# Shaping a minibinder against a DUF2190 protein

The target, a DUF2190 domain-containing protein from Bacillota (possibly just one domain of it): MSISFKGFGEKAATFKAGEGLTAGVPVKAGAGYTAAPCAAGDLFCGVSLNVDGGYAAVQLSGFAVLPYTGTAPSAGYNALAADGSGGVKVLEGGRVLLVVHVDETAKTVGVMM

The starting binder, 68 residues long: SRYKAMFAAMGMSEEIAESMSNTYKDKGYSPEKVREVMDGVRMLGDPNDPETQAFLVAFEEIAEELAQ

A model of the two together, with the target as the first chain:
Amino acid sequence: MSISFKGFGEKAATFKAGEGLTAGVPVKAGAGYTAAPCAAGDLFCGVSLNVDGGYAAVQLSGFAVLPYTGTAPSAGYNALAADGSGGVKVLEGGRVLLVVHVDETAKTVGVMM
Amino acid sequence: SRYKAMFAAMGMSEEIAESMSNTYKDKGYSPEKVREVMDGVRMLGDPNDPETQAFLVAFEEIAEELAQ
């Protein structure tokens, strides 16, 4: 079963799109207001919403749904890092985010940033 | 749930609320864990966004069901 979430008063900003950046993935900040795709284990500052014309809209706060790999996250606070494949994974040292919902069938996690 | 019309007016579907409730029951979370999540939603959510309140209503119902 899939779950569709609306944004929670999310805040988004426009960044220069780093090379290879696609929509719907964790991003990290680079120089000059660039949003770059994450390697596995990277901390992320947000999630790309779209990429067009060399720019990306990046969600910085609010509710987001991301795919996960590895150990399923659990309700409550989890340390999450980018998994290198467009989603997140539980990783000690990751960004601590509130997990409100995990869909183990779809392999997605709903977080509050 | 008993709040079907309120969920629809706030933009949260009853299906989403049911999916969350089933997951919390299947994982065996305590009512105390649910209230911890609710406290986080209150702290992090935009209070002017009606979906924040919809999440809180859904979690209150889940906590009540888990306490039975």
């Amino acid at each position: 079963m899939s779950i569709s979430f609306k944004g929670f008063g999310e805040k988004a900003a426009t960044f220069k799109a780093g090379e290879g950046l696609t929509a719907g993935v964790p991003v990290k900040a680079g120089a000059g207001y660039t949003a770059a795709p994450c390697a596995a284990g990277d901390l992320f500052c947000g999630v790309s919403l779209n990429v067009d014309g060399g720019y990306a809209a990046v969600q910085l706060s609010g509710f987001a749904v991301l795919p996960y790999t590895g150990t399923a996250p659990s309700a409550g606070y989890n340390a999450l890092a980018a998994d290198g494949s467009g989603g997140v994974k539980v990783l000690e040292g990751g960004r601590v985010l509130l997990v409100v919902h995990v869909d183990e069938t779809a392999k997605t996690v709903g977080v509050m940033m | 749930s008993r709040y079907k019309a309120m969920f629809a007016a706030m933009g949260m579907s009853e299906e989403i609320a049911e999916s969350m409730s089933n997951t919390y029951k299947d994982k065996g979370y305590s009512p105390e864990k649910v209230r911890e999540v609710m406290d986080g939603v209150r702290m992090l959510g935009d209070p002017n966004d009606p979906e924040t309140q919809a999440f809180l209503v859904a979690f209150e119902e889940i906590a009540e069901e888990l306490a039975q």

The site centres on target strand residues F63, L98, V100, H101 and M112, with loop residues A75 and E104 and the N-terminal segment also taking part. The binder meets it mainly through helices 2, 3 and 4. Every structure and outcome here is computed, and nothing is measured in the lab.

Each round mutates the best design so far, called the reference. Residues belong to the binder unless marked as the target's.

## Helix 2 and the loop after helix 3

Is M43E + N48D an upgrade over the starting design? Neither M43, in helix 3, nor the loop residue N48 has a steady target contact. Yes, it is a predicted upgrade, and becomes the reference. E43 grazes target Y77, D48 still touches nothing, and nearby D46 gains a salt bridge with target K6. Extra negative charge may suit this lysine-bearing stretch, though neither mutation can claim the credit alone.

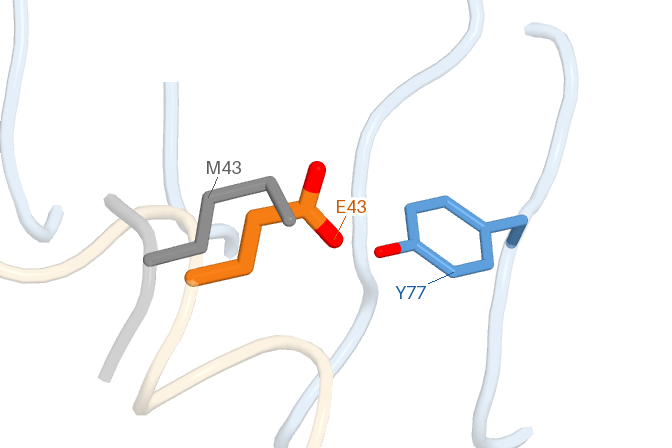
M43E beside target Y77, with the old side chain gray, the new one orange and target residues blue. Here and below, any dashes link polar atoms that lie close in one sampled model; a bond that most other predictions lack is treated as absent in the text.

Does I16T + M20L + Y29N strengthen the binder's hold? In helix 2, I16 brushes target H101 and M20 packs against it, while the loop residue Y29 rests on target A75 and hydrogen-bonds to its backbone. No, predicted binding gets weaker. T16 and L20 reach target F5 and H101, but N29 loses contact, the pose shifts, and the salt bridges to target E104 and K6 break. Asparagine is probably too short to replace the tyrosine.

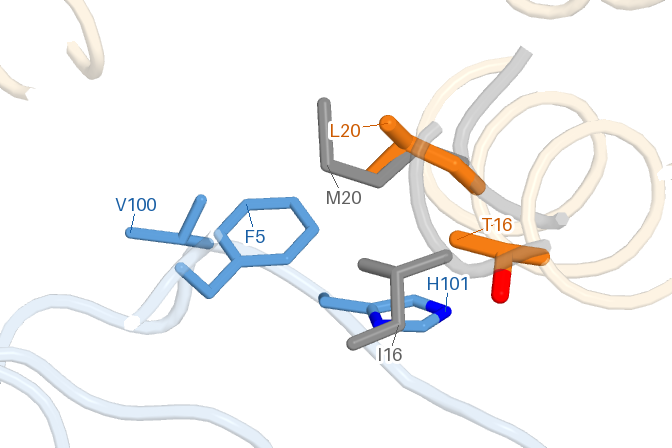
M20L and I16T with target F5, V100 and H101.

What effect does S19F + K33H have? S19 hydrogen-bonds to target H101, and K33, in helix 3, lightly touches target A75. It is strongly unfavourable for predicted binding, and the model cannot place the binder with confidence. Phenylalanine adds bulk and cannot make serine's hydrogen bond, but the histidine could also be responsible.

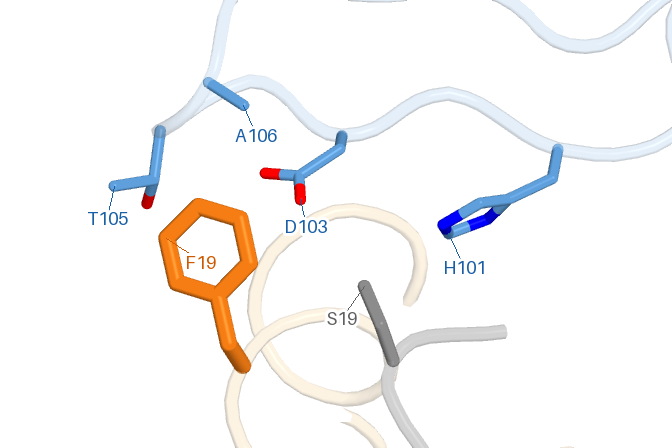
S19F laid onto the earlier pose, with target H101, D103, T105 and A106.

Does D48Y favour or disfavour binding? D48 has no lasting contact with the target. The mutation disfavours it in the prediction. Y48 finds no partner either, yet the binder shifts, losing the salt bridge from D46 to target K6 and the packing of E51 and F55 on target F63. Contacts at position 48 don't explain this, so an indirect effect on the loop seems likely.

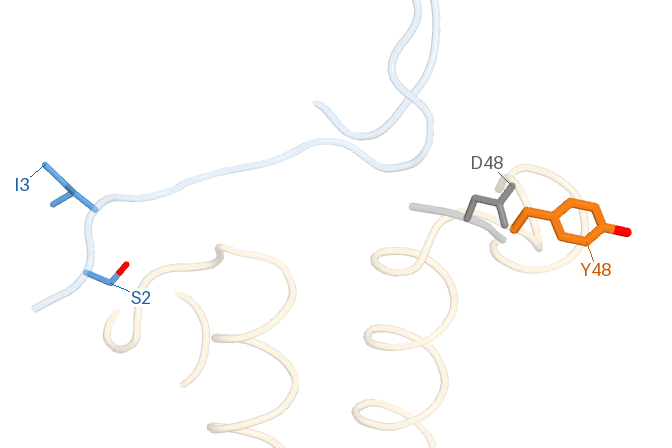
D48Y with target S2 and I3.

## Around the target's A75, V100 and H101

What's the verdict on I16V + Y29F + F59M? I16 skims target H101, Y29 bonds to the backbone of target A75, and F59, in helix 4, packs on target V100. Unfavourable, with much weaker predicted binding. F29 keeps the packing but has no hydroxyl for the hydrogen bond, while V16 and M59 lose touch. The pose moves, and E51 and F55 leave target F63. Several losses probably add up.

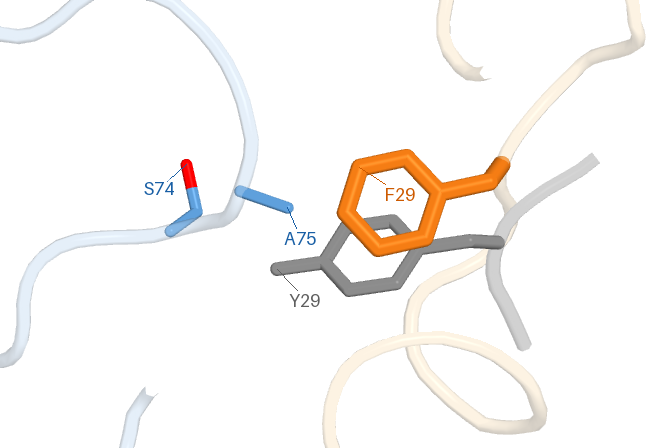
Y29F with target S74 and A75.

What does M20S + E36S + D46T do to the interaction? M20 leans on target H101, E36 grazes target G76 and Y77, and D46 forms salt bridges with target K6 and K11. It loosens the modelled interaction sharply. S20 hydrogen-bonds to target H101 and T46 pairs backbone to backbone with target G7, but S36 touches nothing. The new bonds apparently cannot offset a shifted pose that loses the salt bridges and the packing on target F63.

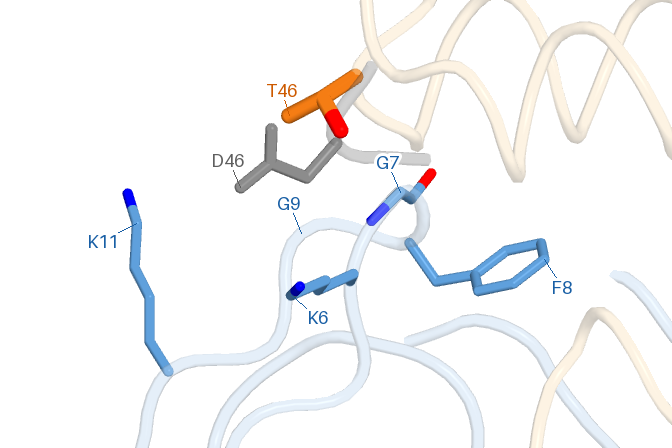
D46T with target K6, G7, F8, G9 and K11.

Is Y24F + K27R + D48S an upgrade over the reference? Y24 packs on target A75 and V100 and hydrogen-bonds to the latter's backbone. K27 pairs with target E104, and D48 has no steady partner. No, it is a large predicted downgrade. R27 preserves the salt bridge and S48 remains unengaged, but F24 retains only target A75. The pose shifts and D46 releases target K6. The missing tyrosine hydroxyl is a plausible cause.

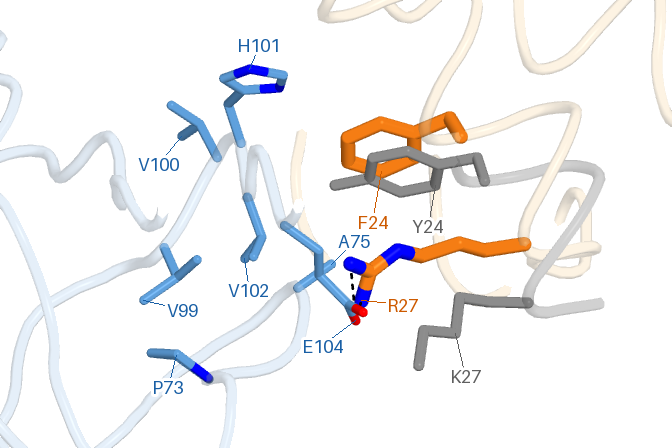
Y24F and K27R with target P73, A75, V99 through V102 and E104.

## Helix 4 and its partners in helix 2

Does Y24H + E51L strengthen the hold? Y24 engages target A75 and V100, and E51, in helix 4, lies against target F63. No, predicted binding is far weaker, with no reliable placement of the binder. Histidine may be too short to make tyrosine's backbone bond, and leucine removes a polar tip at position 51. Either could matter.

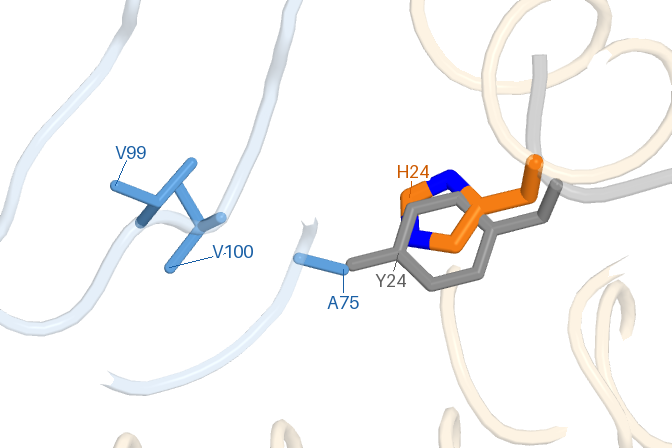
Y24H with target A75, V99 and V100.

How does E51A + F59Y affect binding? E51 packs against target F63, and F59 against target V100. Modelled binding suffers badly. Y59 gains a hydrogen bond to the backbone of target V100, but A51 only brushes target K6, G7 and F8. In the shifted pose F55 trades target F63 for target F8, and D46 loses target K6. Alanine may lack the reach to hold helix 4 in place.

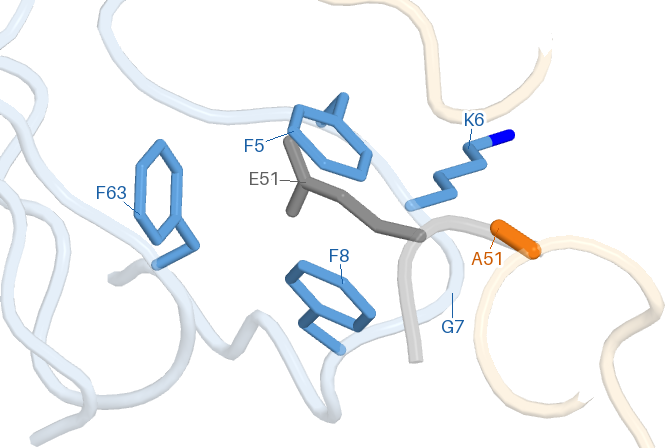
E51A with target F5 through F8 and F63.

Does Y24W + E51D + A67E favour or disfavour binding? Y24 sits on target A75 and V100, E51 sits on target F63, and A67, near the binder's end, has no steady contact. It heavily disfavours predicted binding, leaving the pose uncertain. Tryptophan is bulkier than tyrosine and lacks its hydroxyl, while aspartate shortens position 51, so both contacts may be disturbed.

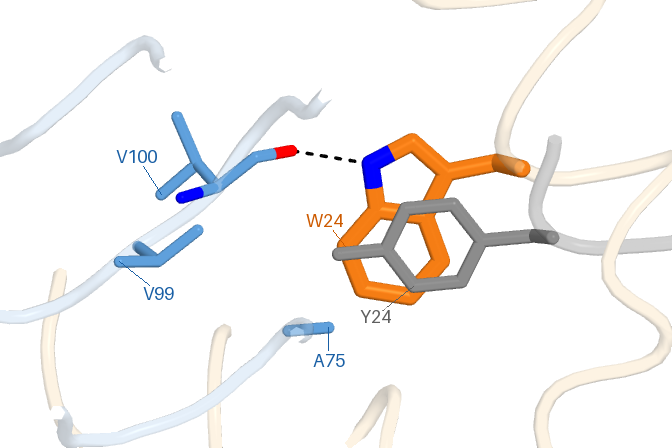
Y24W with target A75, V99 and V100.

## Along helix 3

What's the verdict on K33Y? K33 makes only a glancing contact with target A75. Very unfavourable in the prediction, which yields no trustworthy pose. This single mutation shows that a lightly touching residue can matter greatly. A flexible lysine may fit beside the target loop where a rigid ring cannot, consistent with the earlier histidine variant.

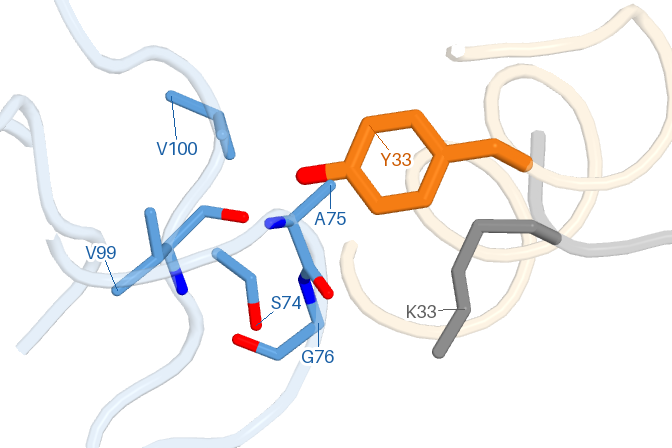
K33Y laid onto the earlier pose, with target S74, A75, G76, V99 and V100.

What does Y29H + V37D do to the interaction? Y29 holds target A75 through packing and a backbone bond, and V37 nestles against target A75 and V100. It is predicted to loosen it greatly, and no convincing complex emerges. Burying aspartate against nonpolar side chains is probably costly, and histidine may not span the distance tyrosine does.

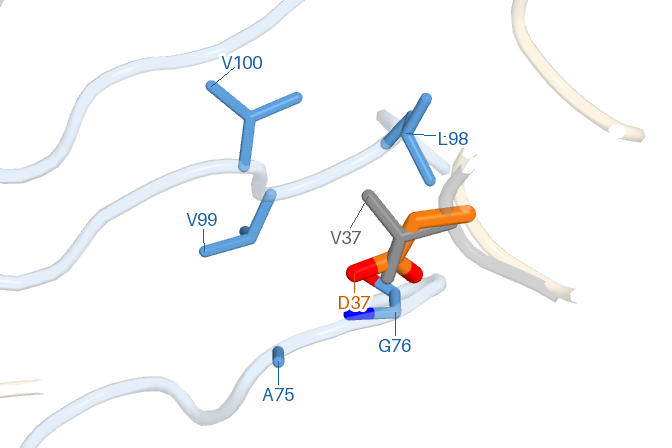
V37D laid onto the earlier pose, with target A75, G76, L98, V99 and V100.

Is E43V + D46W an upgrade? E43 grazes target Y77, and D46 pairs with target K6 and K11. No, it is a steep predicted downgrade, without a dependable pose. Both mutations replace an acid with a hydrophobic residue, which may suit this polar edge poorly, and the tryptophan could crowd the loop.

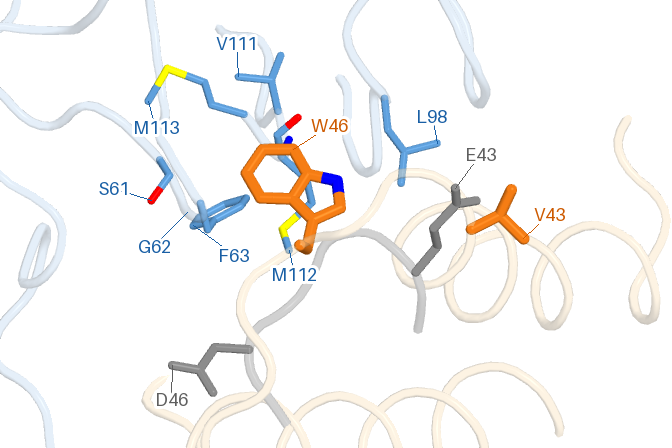
D46W and E43V laid onto the earlier pose, with target S61, G62, F63, L98, V111, M112 and M113.

Does G40Q + L44W + D48S strengthen the hold? G40 lightly touches target Y77 and L98, L44 packs on target L98 and M112, and D48 makes no steady contact. No, predicted binding falls a long way, and the binder's position is unresolved. Two much larger side chains on the same helix face probably leave too little room for close approach.

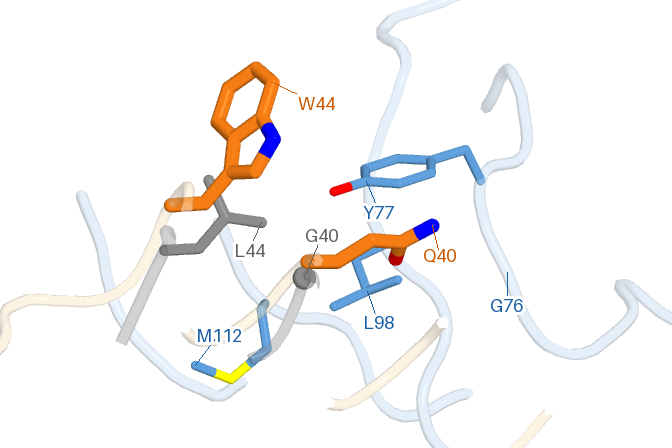
L44W and G40Q laid onto the earlier pose, with target G76, Y77, L98 and M112.

## The target's F63 and M112

What effect does E51Q have? E51 rests its charged side chain against target F63. A favourable one: predicted binding improves, and this becomes the reference. Q51 keeps the packing, and the gain comes despite D46 losing its salt bridge to target K6. Glutamine retains glutamate's length and polarity without the charge, a combination that may suit this aromatic neighbour and that leucine, alanine and aspartate all lack.

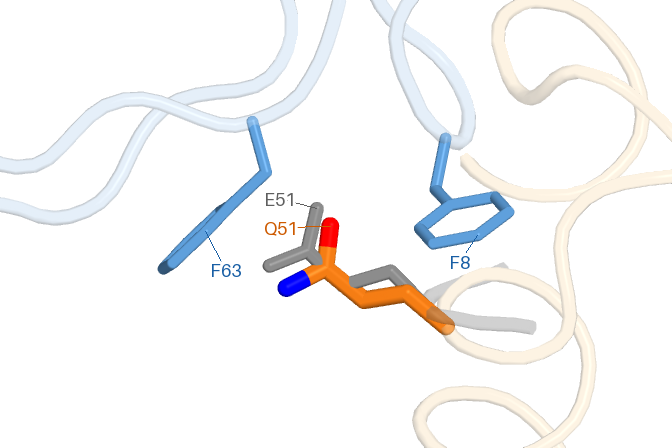
E51Q with target F8 and F63.

Does L44M favour or disfavour binding? L44 lies against target L98 and M112. It does neither in the model, so the reference keeps its leucine. M44 packs on target M112 and M113, and E43 gains a hydrogen bond to target Y77. One hydrophobic contact seems simply to replace another.

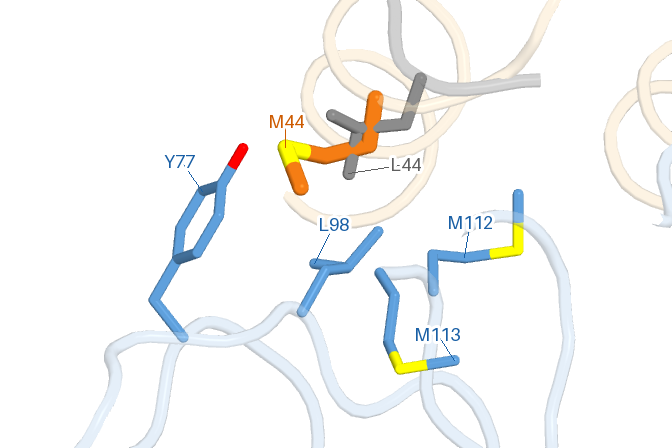
L44M with target Y77, L98, M112 and M113.

What's the verdict on S13L + L44V? The loop residue S13 has no steady partner, while L44 touches target L98 and M112. Favourable: predicted binding improves, and both mutations carry forward. L13 stays out of contact and V44 keeps target M112. Elsewhere, I16 packs on target F63, Y24 packs on target V100, and K33 bonds to the backbone of target A75. A smaller residue at 44 may let the helices settle closer, though its effect is not isolated.

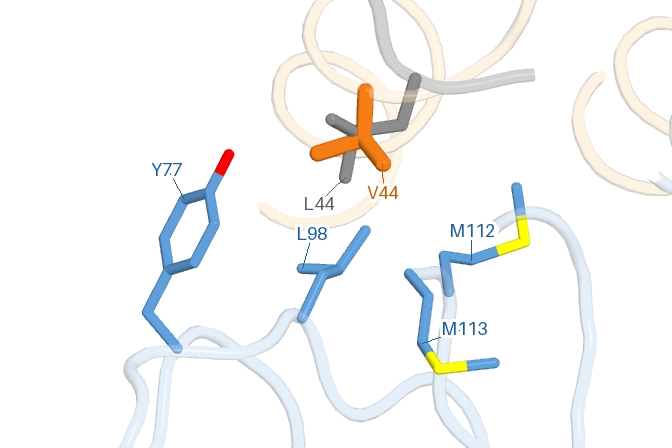
L44V with target Y77, L98, M112 and M113.

## The rim near the target's E104

What does L13S + T23W + F59L do to the interaction? L13 has no steady contact, T23 in helix 2 packs on target H101, and F59 packs on target V100. It tightens the predicted interaction, and becomes the reference. W23 spreads across target A75, H101, V102 and E104, hydrogen-bonding to the last. Neither S13 nor L59 makes steady contact. As the pose shifts, V41 gains target M112 and I16 leaves target F63. The broad indole and its NH donor are the likeliest source of the gain, though the mutations arrive together.

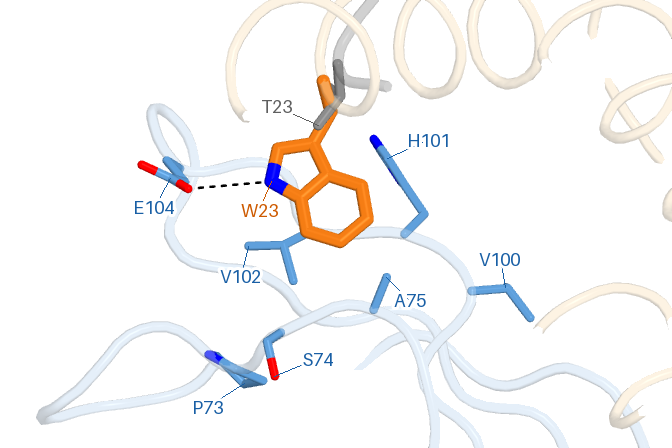
T23W with target P73, S74, A75, V100, H101, V102 and E104.

## What this target wants

That last design is the best overall, with a confidently modelled interface and far better predicted binding than the start. It carries T23W + M43E + L44V + N48D + Q at position 51 (E51Q) + F59L.

Its sequence: SRYKAMFAAMGMSEEIAESMSNWYKDKGYSPEKVREVMDGVREVGDPDDPQTQAFLVALEEIAEELAQ

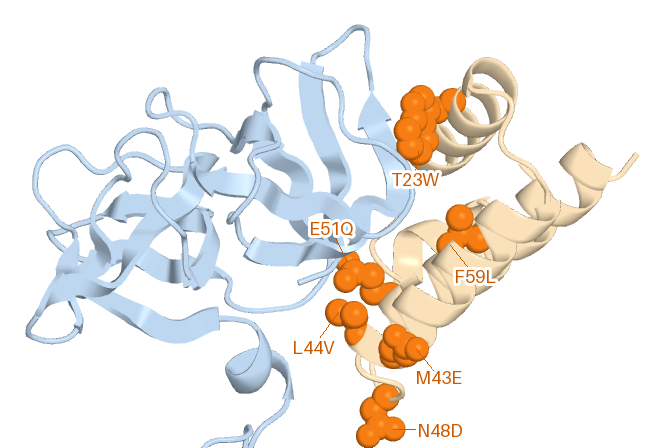
The final complex, target pale blue and binder pale orange, with side chains that differ from the start as orange spheres.

The predictions favour aromatics that both pack and hydrogen-bond: W23 reaching target E104, Y24 on the backbone of target V100, and Y29 on the backbone of target A75. Around them, S19 and M20 hold target H101, K27 pairs with target E104, and a flexible K33 bonds to target A75.

Across the hydrophobic middle, they favour compact V37, V41 and V44, with F55 covering target F63, V100 and M112. At the edges, neutral, polar Q51 packs on target F63 and bonds to its backbone, while E43 bonds to target Y77. The D46 salt bridge appears dispensable, and that aspartate ends up near the like charge of target E10.

The models argue against rings at 33 and 48, each tested alone. With less certainty, since these come in combinations, they also argue against replacing either interface tyrosine, putting a charge at 37, shortening 51, or adding bulk at 19, 40, 44 and 46.